Designing a minibinder against a Sordariales DUF1993 protein

The surface this binder covers, on a DUF1993 domain-containing protein from Sordariales, combines a long loop with neighboring helices and a short strand. It presents a mix of hydrophobic side chains, charged groups and exposed backbone. The binder is a helical miniprotein of 63 residues.

Target sequence: MPSPSSGPLPLSLCDFALPIFCNGLGSLLHILEEARKFAQKQGLNADDVYAQARLIEDQLPLGFQVQNAVQTVMINLGRMKGRQRNIDNPFDKFDKTFEEMEMRVSMAQVEVRKVMEEHTDTRDEELIDIRAGGRPLKVTVREAVQLHGIPNFLFHITTAYSILRAKGVPLGKADFILGFVGLAM

Starting binder sequence: DVEEAQQNLYYAYDDLNDMLEMHMDPKTKKELVKKYAKAFNASVEEYAKVSGDESILKKKVKL

Predicted starting complex, target first:
Amino acid sequence: MPSPSSGPLPLSLCDFALPIFCNGLGSLLHILEEARKFAQKQGLNADDVYAQARLIEDQLPLGFQVQNAVQTVMINLGRMKGRQRNIDNPFDKFDKTFEEMEMRVSMAQVEVRKVMEEHTDTRDEELIDIRAGGRPLKVTVREAVQLHGIPNFLFHITTAYSILRAKGVPLGKADFILGFVGLAM
Amino acid sequence: DVEEAQQNLYYAYDDLNDMLEMHMDPKTKKELVKKYAKAFNASVEEYAKVSGDESILKKKVKL
Repeated sequence: MPSPSSGPLPLSLCDFALPIFCNGLGSLLHILEEARKFAQKQGLNADDVYAQARLIEDQLPLGFQVQNAVQTVMINLGRMKGRQRNIDNPFDKFDKTFEEMEMRVSMAQVEVRKVMEEHTDTRDEELIDIRAGGRPLKVTVREAVQLHGIPNFLFHITTAYSILRAKGVPLGKADFILGFVGLAM
Repeated sequence: DVEEAQQNLYYAYDDLNDMLEMHMDPKTKKELVKKYAKAFNASVEEYAKVSGDESILKKKVKL
């Protein structure tokens, strides 16, 4: 049972992480679209009823969750590809409309697909410095993506789902999960 | 030097973003968010100065 030779090669970070990001952005887009459609069906403006919604008063609103989910993807694409980080303004760049949120998600998904289509020299085992809990840590790119990037992305898209579900949008677990497995919704 | 200023900018951004998401006494949080926002804005200004990239200045936050 144990192999005296090296085990199988690990998945490249692009093969592992990019489908999670791409399909998770698809799930987020679907969730936003369902909320917009539900508001329209009731004769309501989704921007008014949902865009500033939050789970609890001391947490941040839907637009922040969407912005940070996308930013997490873009930061981690940059780590994999050696790109300079793009900094968004954290106070006055909250998306305020579903059009803005859906555009942000869609554009990020396009960028992930471009990276998936490129042949990529991976930086998976390059050591980088990250900041976690206010402390510098030296980790590989693989570790940064696996241990922070993916969990942070999932946190924000799950929070976005939960905000909308709590506001009464008829979302179920399938609306979250099926995007990850690539099934039509 | 440009690389150092860039890294400091990323750290200040991440610290501010983490502070926005922390649960704590509301008065204390408001004071800390303001402090971290000032530090972030200073790091943006330093990066612009060192790199010559004036476009970054529009990323500053209002207190």

None of these binders has been made or tested, so all structures and outcomes are computed. Each variant is built on the best design so far, called the baseline, and compared with it.

For the binder carrying Y47P, the predicted association with the target is strongly disfavored relative to the baseline. Tyr47, in the binder's second helix, only grazes the target's Gln84, yet the variant cannot be placed reliably on the target. Proline lacks the backbone amide hydrogen that a helix needs, so damage to the fold is a likelier cause than the lost contact.

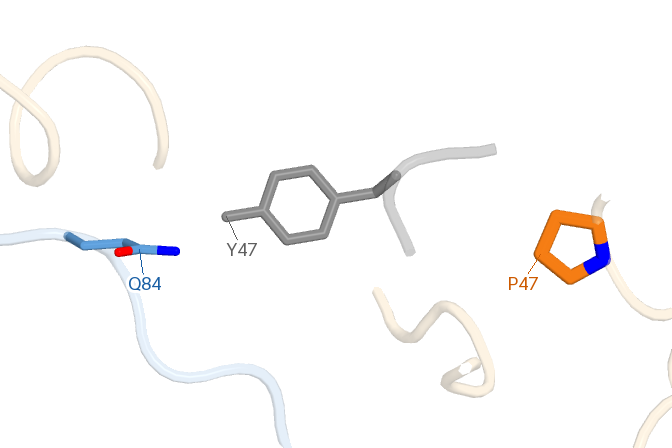
Y47P laid onto the baseline's pose near target Gln84, with the old side chain gray, the new one orange and the target's residues blue. Dashes in these pictures mark polar contacts in a single prediction; the description keeps to bonds found in a majority of the models.

In the variant with L20D and A37F, the bond with the target is predicted to be far weaker than in the baseline. The binder's Leu20 rests against the target's Phe91, while Ala37 has no lasting contact, and the variant finds no dependable binding position. A charge beside an aromatic ring could be responsible, as could a bulky phenylalanine crowding the binder's fold.

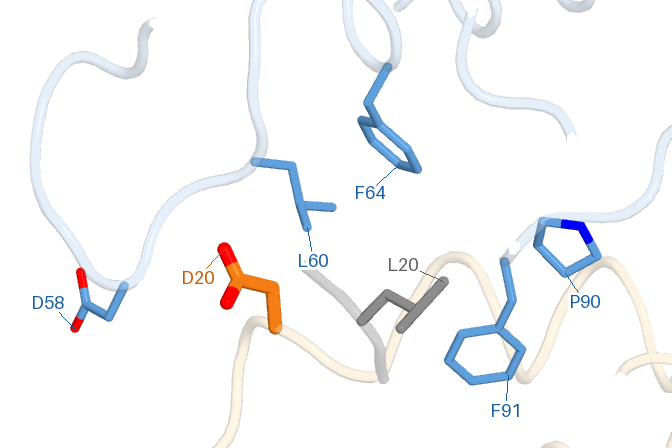
L20D laid onto the baseline's pose, with target Leu60, Phe64, Pro90 and Phe91.

In silico, the Y13V variant's affinity declines relative to the baseline. The binder's Tyr13 lies against the target's Gln71, Ile87 and Pro90 and hydrogen bonds to the backbone of Asp88. Valine touches the target's Gln71 and Ile75 but gives up the loop contacts, probably because it is short and has no hydroxyl. The hydrogen bond from binder Asn17 to target Asn68 also becomes a simple contact.

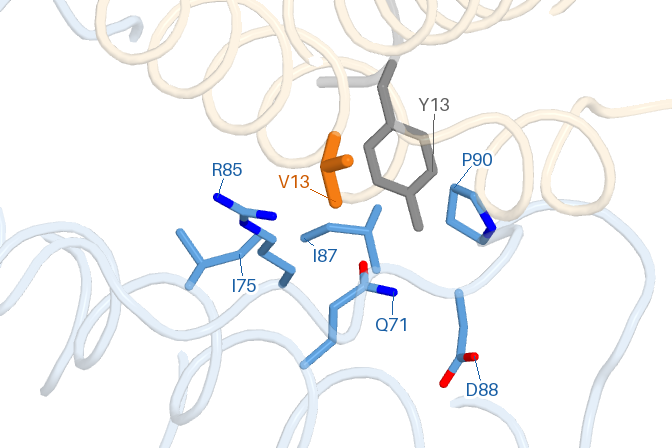
Y13V among target Gln71, Ile75, Ile87, Asp88 and Pro90.

Our model suggests that Y13E with E31K severely hinders recognition of the target. No trustworthy arrangement of the complex emerges. The binder's Glu31 has no steady partner on the target, so suspicion falls on replacing Tyr13 with a charge near the target's nonpolar Ile87 and Pro90, although the two effects cannot be separated.

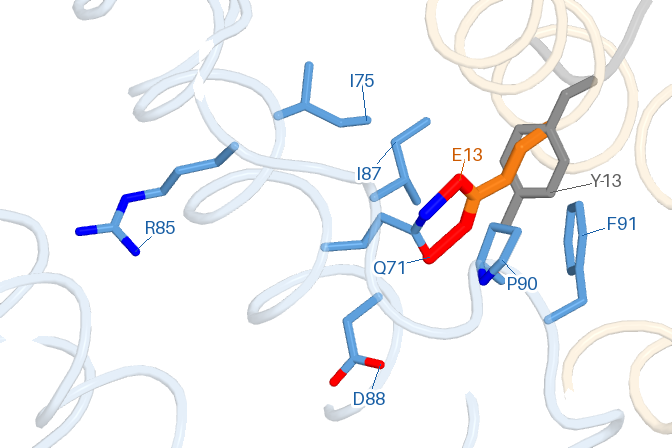
Y13E with target Gln71, Ile87, Asp88, Pro90 and Phe91.

Swapping in Y13L and K59N is expected to leave a much weaker binder. In the baseline, binder Tyr13 and Lys59 both lean on the target's Ile87, and Lys59 also hydrogen bonds with the Ile87 backbone and with Asn89. The variant has no convincing placement, perhaps because both holds on the loop are disturbed at once. The starting design remains the baseline.

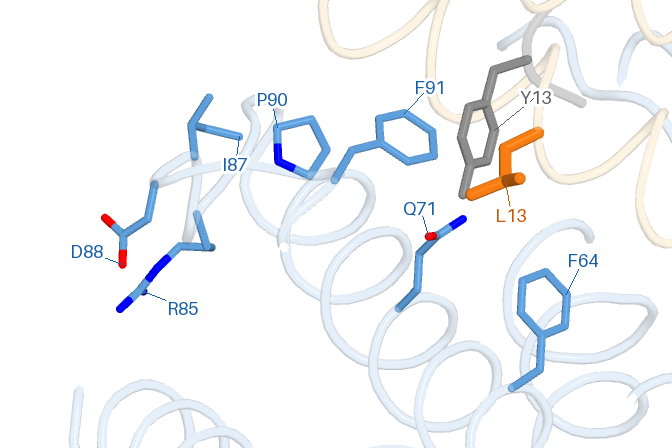
Y13L with target Gln71, Ile87, Asp88 and Pro90.

Consider Y11F, which improves predicted binding. Tyr11, in the binder's first helix, lies along the target's Arg131, and phenylalanine keeps that contact while also reaching Asp129 on the same strand. Removing a hydroxyl that makes no hydrogen bond to the target may let the ring settle more closely. Elsewhere, binder Tyr13 and Asp18 gain hydrogen bonds to the backbones of target Asn89 and Gly134, respectively, while binder Asn17 loses its bond to Asn68. This variant becomes the baseline.

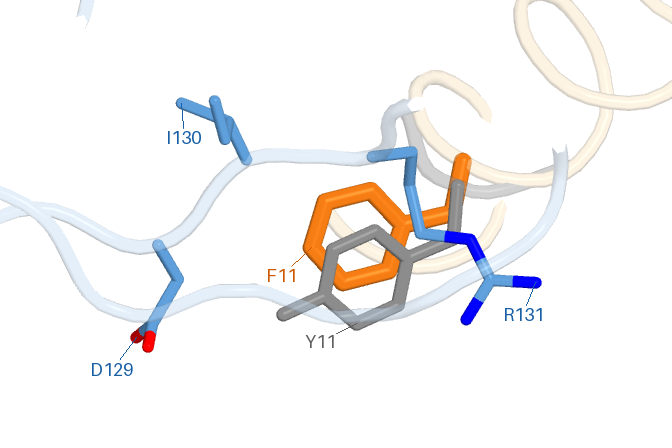
Y11F beside target Asp129, Ile130 and Arg131.

For the binder carrying K29F and K60R, the modelled association is heavily disfavored relative to the baseline. The binder's Lys29 brushes the target's Asp58, whereas phenylalanine finds no steady partner. At binder position 60, a backbone hydrogen bond shifts from target Lys93 to Asn89. The hydrogen bonds that arrived with Y11F disappear, as does the contact between binder Ile56 and target Ile87. The binder may sit differently along the loop, though either mutation could be the cause.

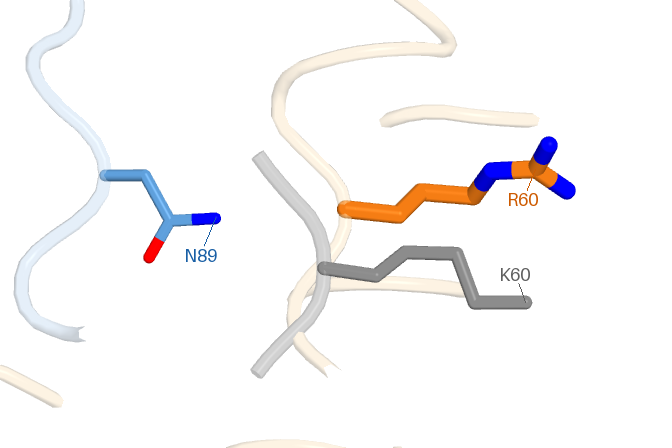
K60R next to target Asn89.

In the variant with Y10N and E21Q, the computed bond with the target is stronger than in the baseline. The binder's Tyr10 touches the target's Arg85 and Ile87 and hydrogen bonds to the Arg85 backbone, while the smaller asparagine here simply rests against Arg85. Binder Gln21 stays against the target's Phe64 but lacks the glutamate's hydrogen bond to His156. Binder Asn17 regains its bond to target Asn68, but otherwise the contacts do little to explain the gain. Both mutations are carried forward.

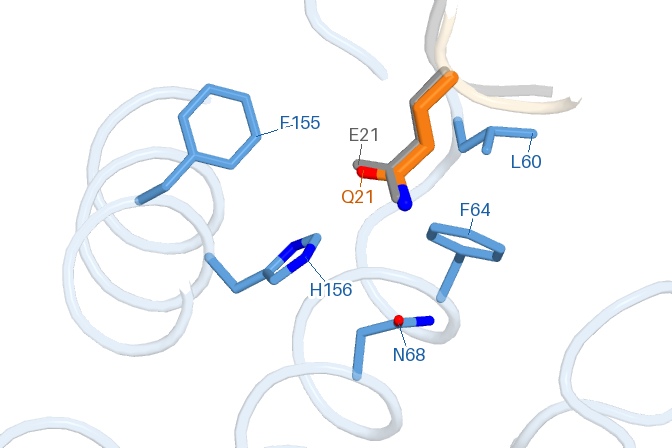
E21Q with target Phe64, Asn68, Phe155 and His156.

In silico, the K62L variant's affinity is on par with the baseline. Binder position 62 hydrogen bonds to the target's Asp92 through its backbone, which leucine supplies just as lysine does. That probably explains the indifference, and the baseline keeps Lys62.

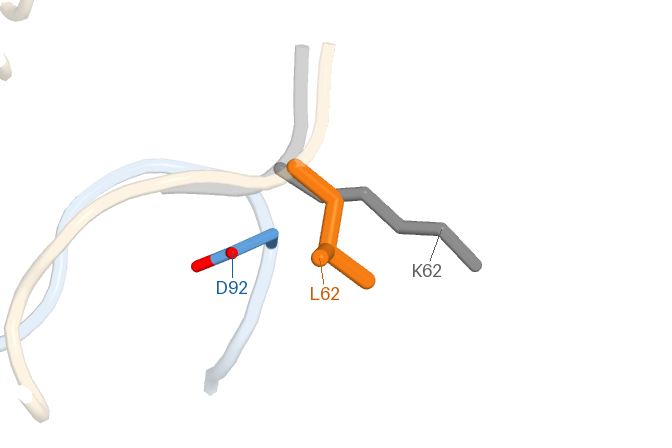
K62L beside target Asp92.

Our model suggests that Q21E has little effect on recognition of the target. Either side chain lies against the target's Phe64, so the charge seems to matter little here. Because this mutation undoes half of the earlier pair at no clear cost, it points to Y10N as the likely source of that gain. Gln21 stays in the baseline.

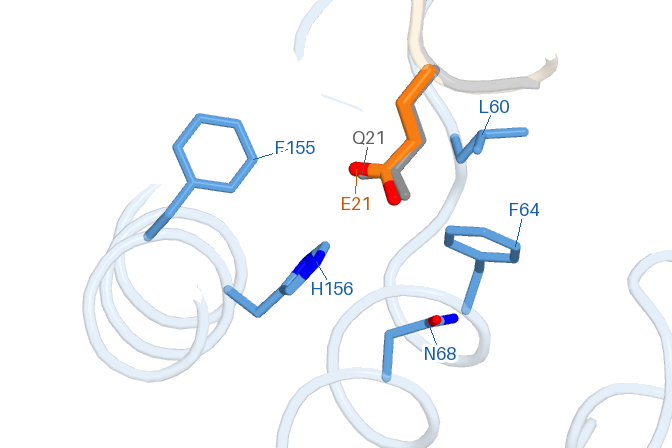
Q21E with target Leu60, Phe64, Asn68 and His156.

Swapping in Q6K and E54K is predicted to give a stronger binder. The binder's Gln6 only skims the target's Gln84 and Arg85, whereas the longer lysine lies along Gln84 and hydrogen bonds to Asn86. Binder Glu3 and Gln7 also form new hydrogen bonds with Gln84, tying the start of the first helix to the target loop. Position 54, in the binder's third helix, has no steady target contact before or after. The contacts therefore point to Lys6, but the charge reversal at 54 could contribute too. Both mutations join the baseline.

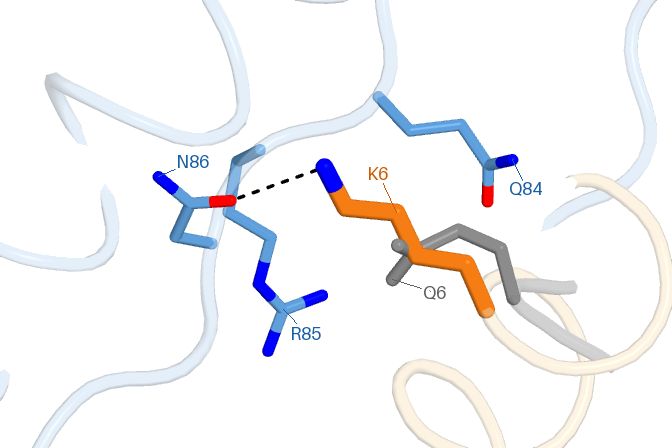
Q6K alongside target Gln84, Arg85 and Asn86.

Consider D14Q with D15Q, a pair that sharply worsens predicted binding. The binder's Asp14 forms a salt bridge with the target's Arg85, and Asp15 does the same with Arg131. With glutamines in their place, no reliable complex is found. Glutamine is polar but neutral, so the result suggests that negative charge matters at one or both positions.

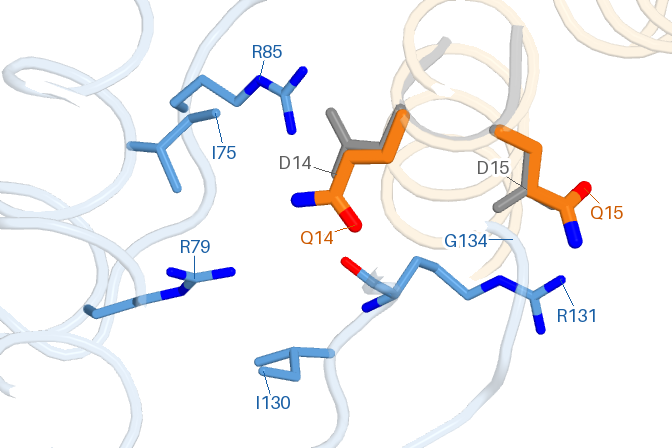
D14Q and D15Q laid onto the baseline's pose, with target Arg79, Arg85 and Arg131.

For the binder carrying K58Y and V61I, the predicted association is on par with the baseline. Binder position 58 makes only glancing contact with the target's Lys93, whether it is lysine or tyrosine. At binder position 61, isoleucine covers the target's Pro90, Phe91 and Asp92 just as valine does, and its extra carbon appears to add little. Neither mutation is kept.

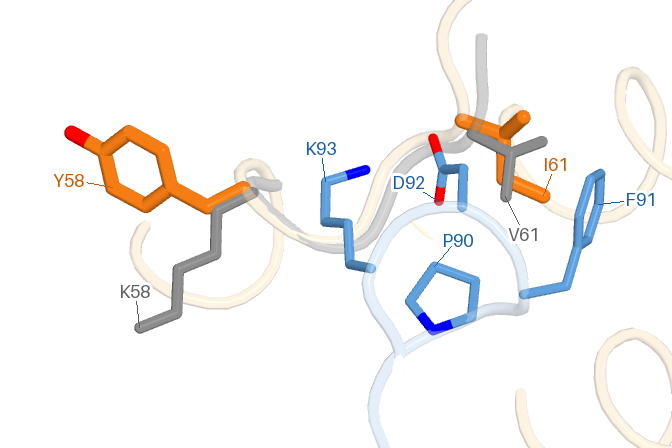
V61I and K58Y with target Pro90, Phe91, Asp92 and Lys93.

In the variant with Y13H and L20E, the modelled bond with the target is far weaker than in the baseline. Binder His13 trades the tyrosine's hydrogen bond to the Asn89 backbone for bonds to the target's Gln71 and Arg85 and the backbones of Ile87 and Asp88. Binder Glu20 still meets the target's Phe91, but binder Glu3 and Lys6 lose their hydrogen bonds to the loop. The cost of pulling a carboxylate out of water and against a nonpolar ring may outweigh the new bonds, though neither mutation is tested alone.

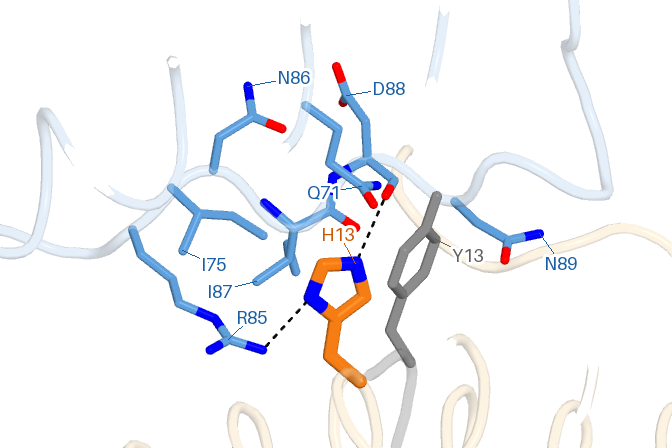
Y13H among target Gln71, Arg85, Ile87, Asp88 and Asn89.

In silico, the affinity of the variant with Y13W and H23E declines relative to the baseline. Binder Trp13 contacts the target's Gln71, Ile87 and Pro90 and hydrogen bonds to the backbone of Asp88 instead of Asn89. The binder's His23 hydrogen bonds to the target's Asp58, whereas glutamate puts a like charge beside it. That repulsion is a plausible cause, but the larger ring may also shift the helix, since binder Glu3 and Lys6 lose their hold on target Gln84.

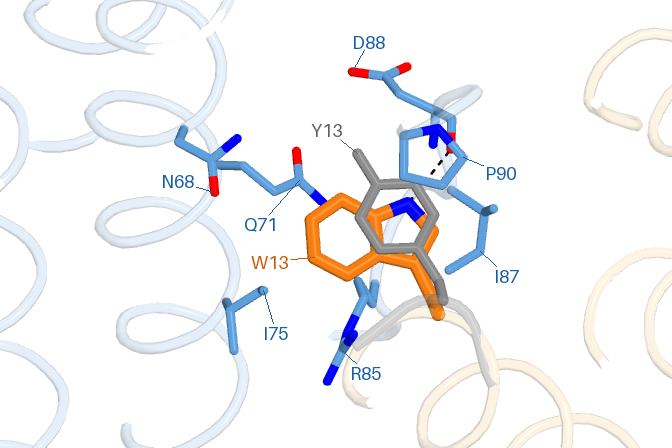
Y13W with target Gln71, Ile87, Asp88 and Pro90.

Our model suggests that D14Y with K62N greatly hinders recognition of the target. Binder Tyr14 reaches the target's Ile75 and Arg131 but forfeits the salt bridge to Arg85, and binder Glu3 and Lys6 again let go of Gln84. Binder Asn62 keeps its backbone hydrogen bond to the target's Asp92 and also engages it through the side chain. The lost salt bridge is thus the likelier explanation, in line with the earlier glutamine variant.

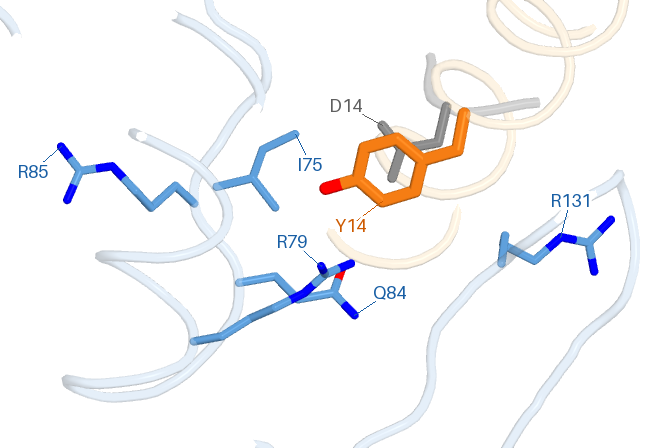
D14Y with target Ile75, Gln84, Arg85 and Arg131.

The best design overall carries Q6K, Y10N, Y11F, E21Q and E54K. It is predicted to bind far better than the starting design, and its interface is modelled with confidence.

Final binder sequence: DVEEAKQNLNFAYDDLNDMLQMHMDPKTKKELVKKYAKAFNASVEEYAKVSGDKSILKKKVKL

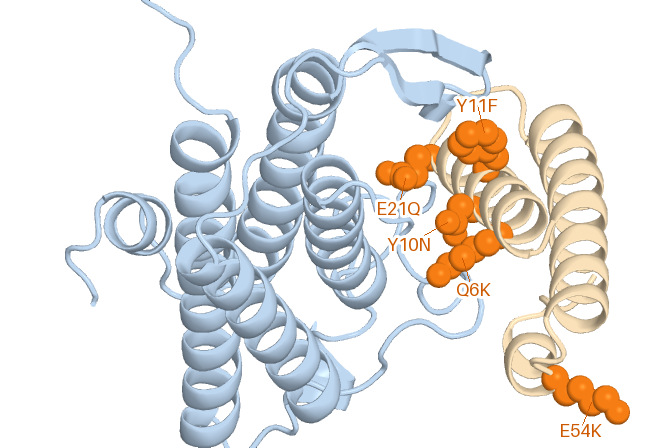
The final complex, with the target pale blue, the binder pale orange and the side chains that differ from the start as orange spheres.

The predictions favor a binder whose first helix carries most of the interface. Along that helix, they favor phenylalanine over tyrosine at 11, against the target's Asp129 and Arg131, and the compact, polar asparagine at 10, which in the final complex hydrogen bonds to the backbone of target Arg85. A long lysine at 6, reaching target Gln84 and Asn86, probably helps as well. Tyrosine appears best suited to 13, where it offers both a ring for target Ile87 and a hydroxyl for the loop backbone, although only valine is tested there alone.

Judging from paired mutations, the predictions also favor acidic side chains at binder positions 14 and 15 opposite the target's Arg85 and Arg131, a nonpolar one at 20 against Phe91, and a hydrogen bond donor at 23 beside Asp58. Binder residues 59 to 62 follow the target loop, largely through hydrogen bonds involving backbone, and are safest with lysines at 59 and 60 and a branched hydrophobic residue at 61. Positions 21, 58 and 62 allow some variation. The changes to avoid, by these predictions, are proline within the second helix, valine in place of the ring at 13, loss of the charges that face the target's arginines, and acidic side chains next to its Phe91 or Asp58.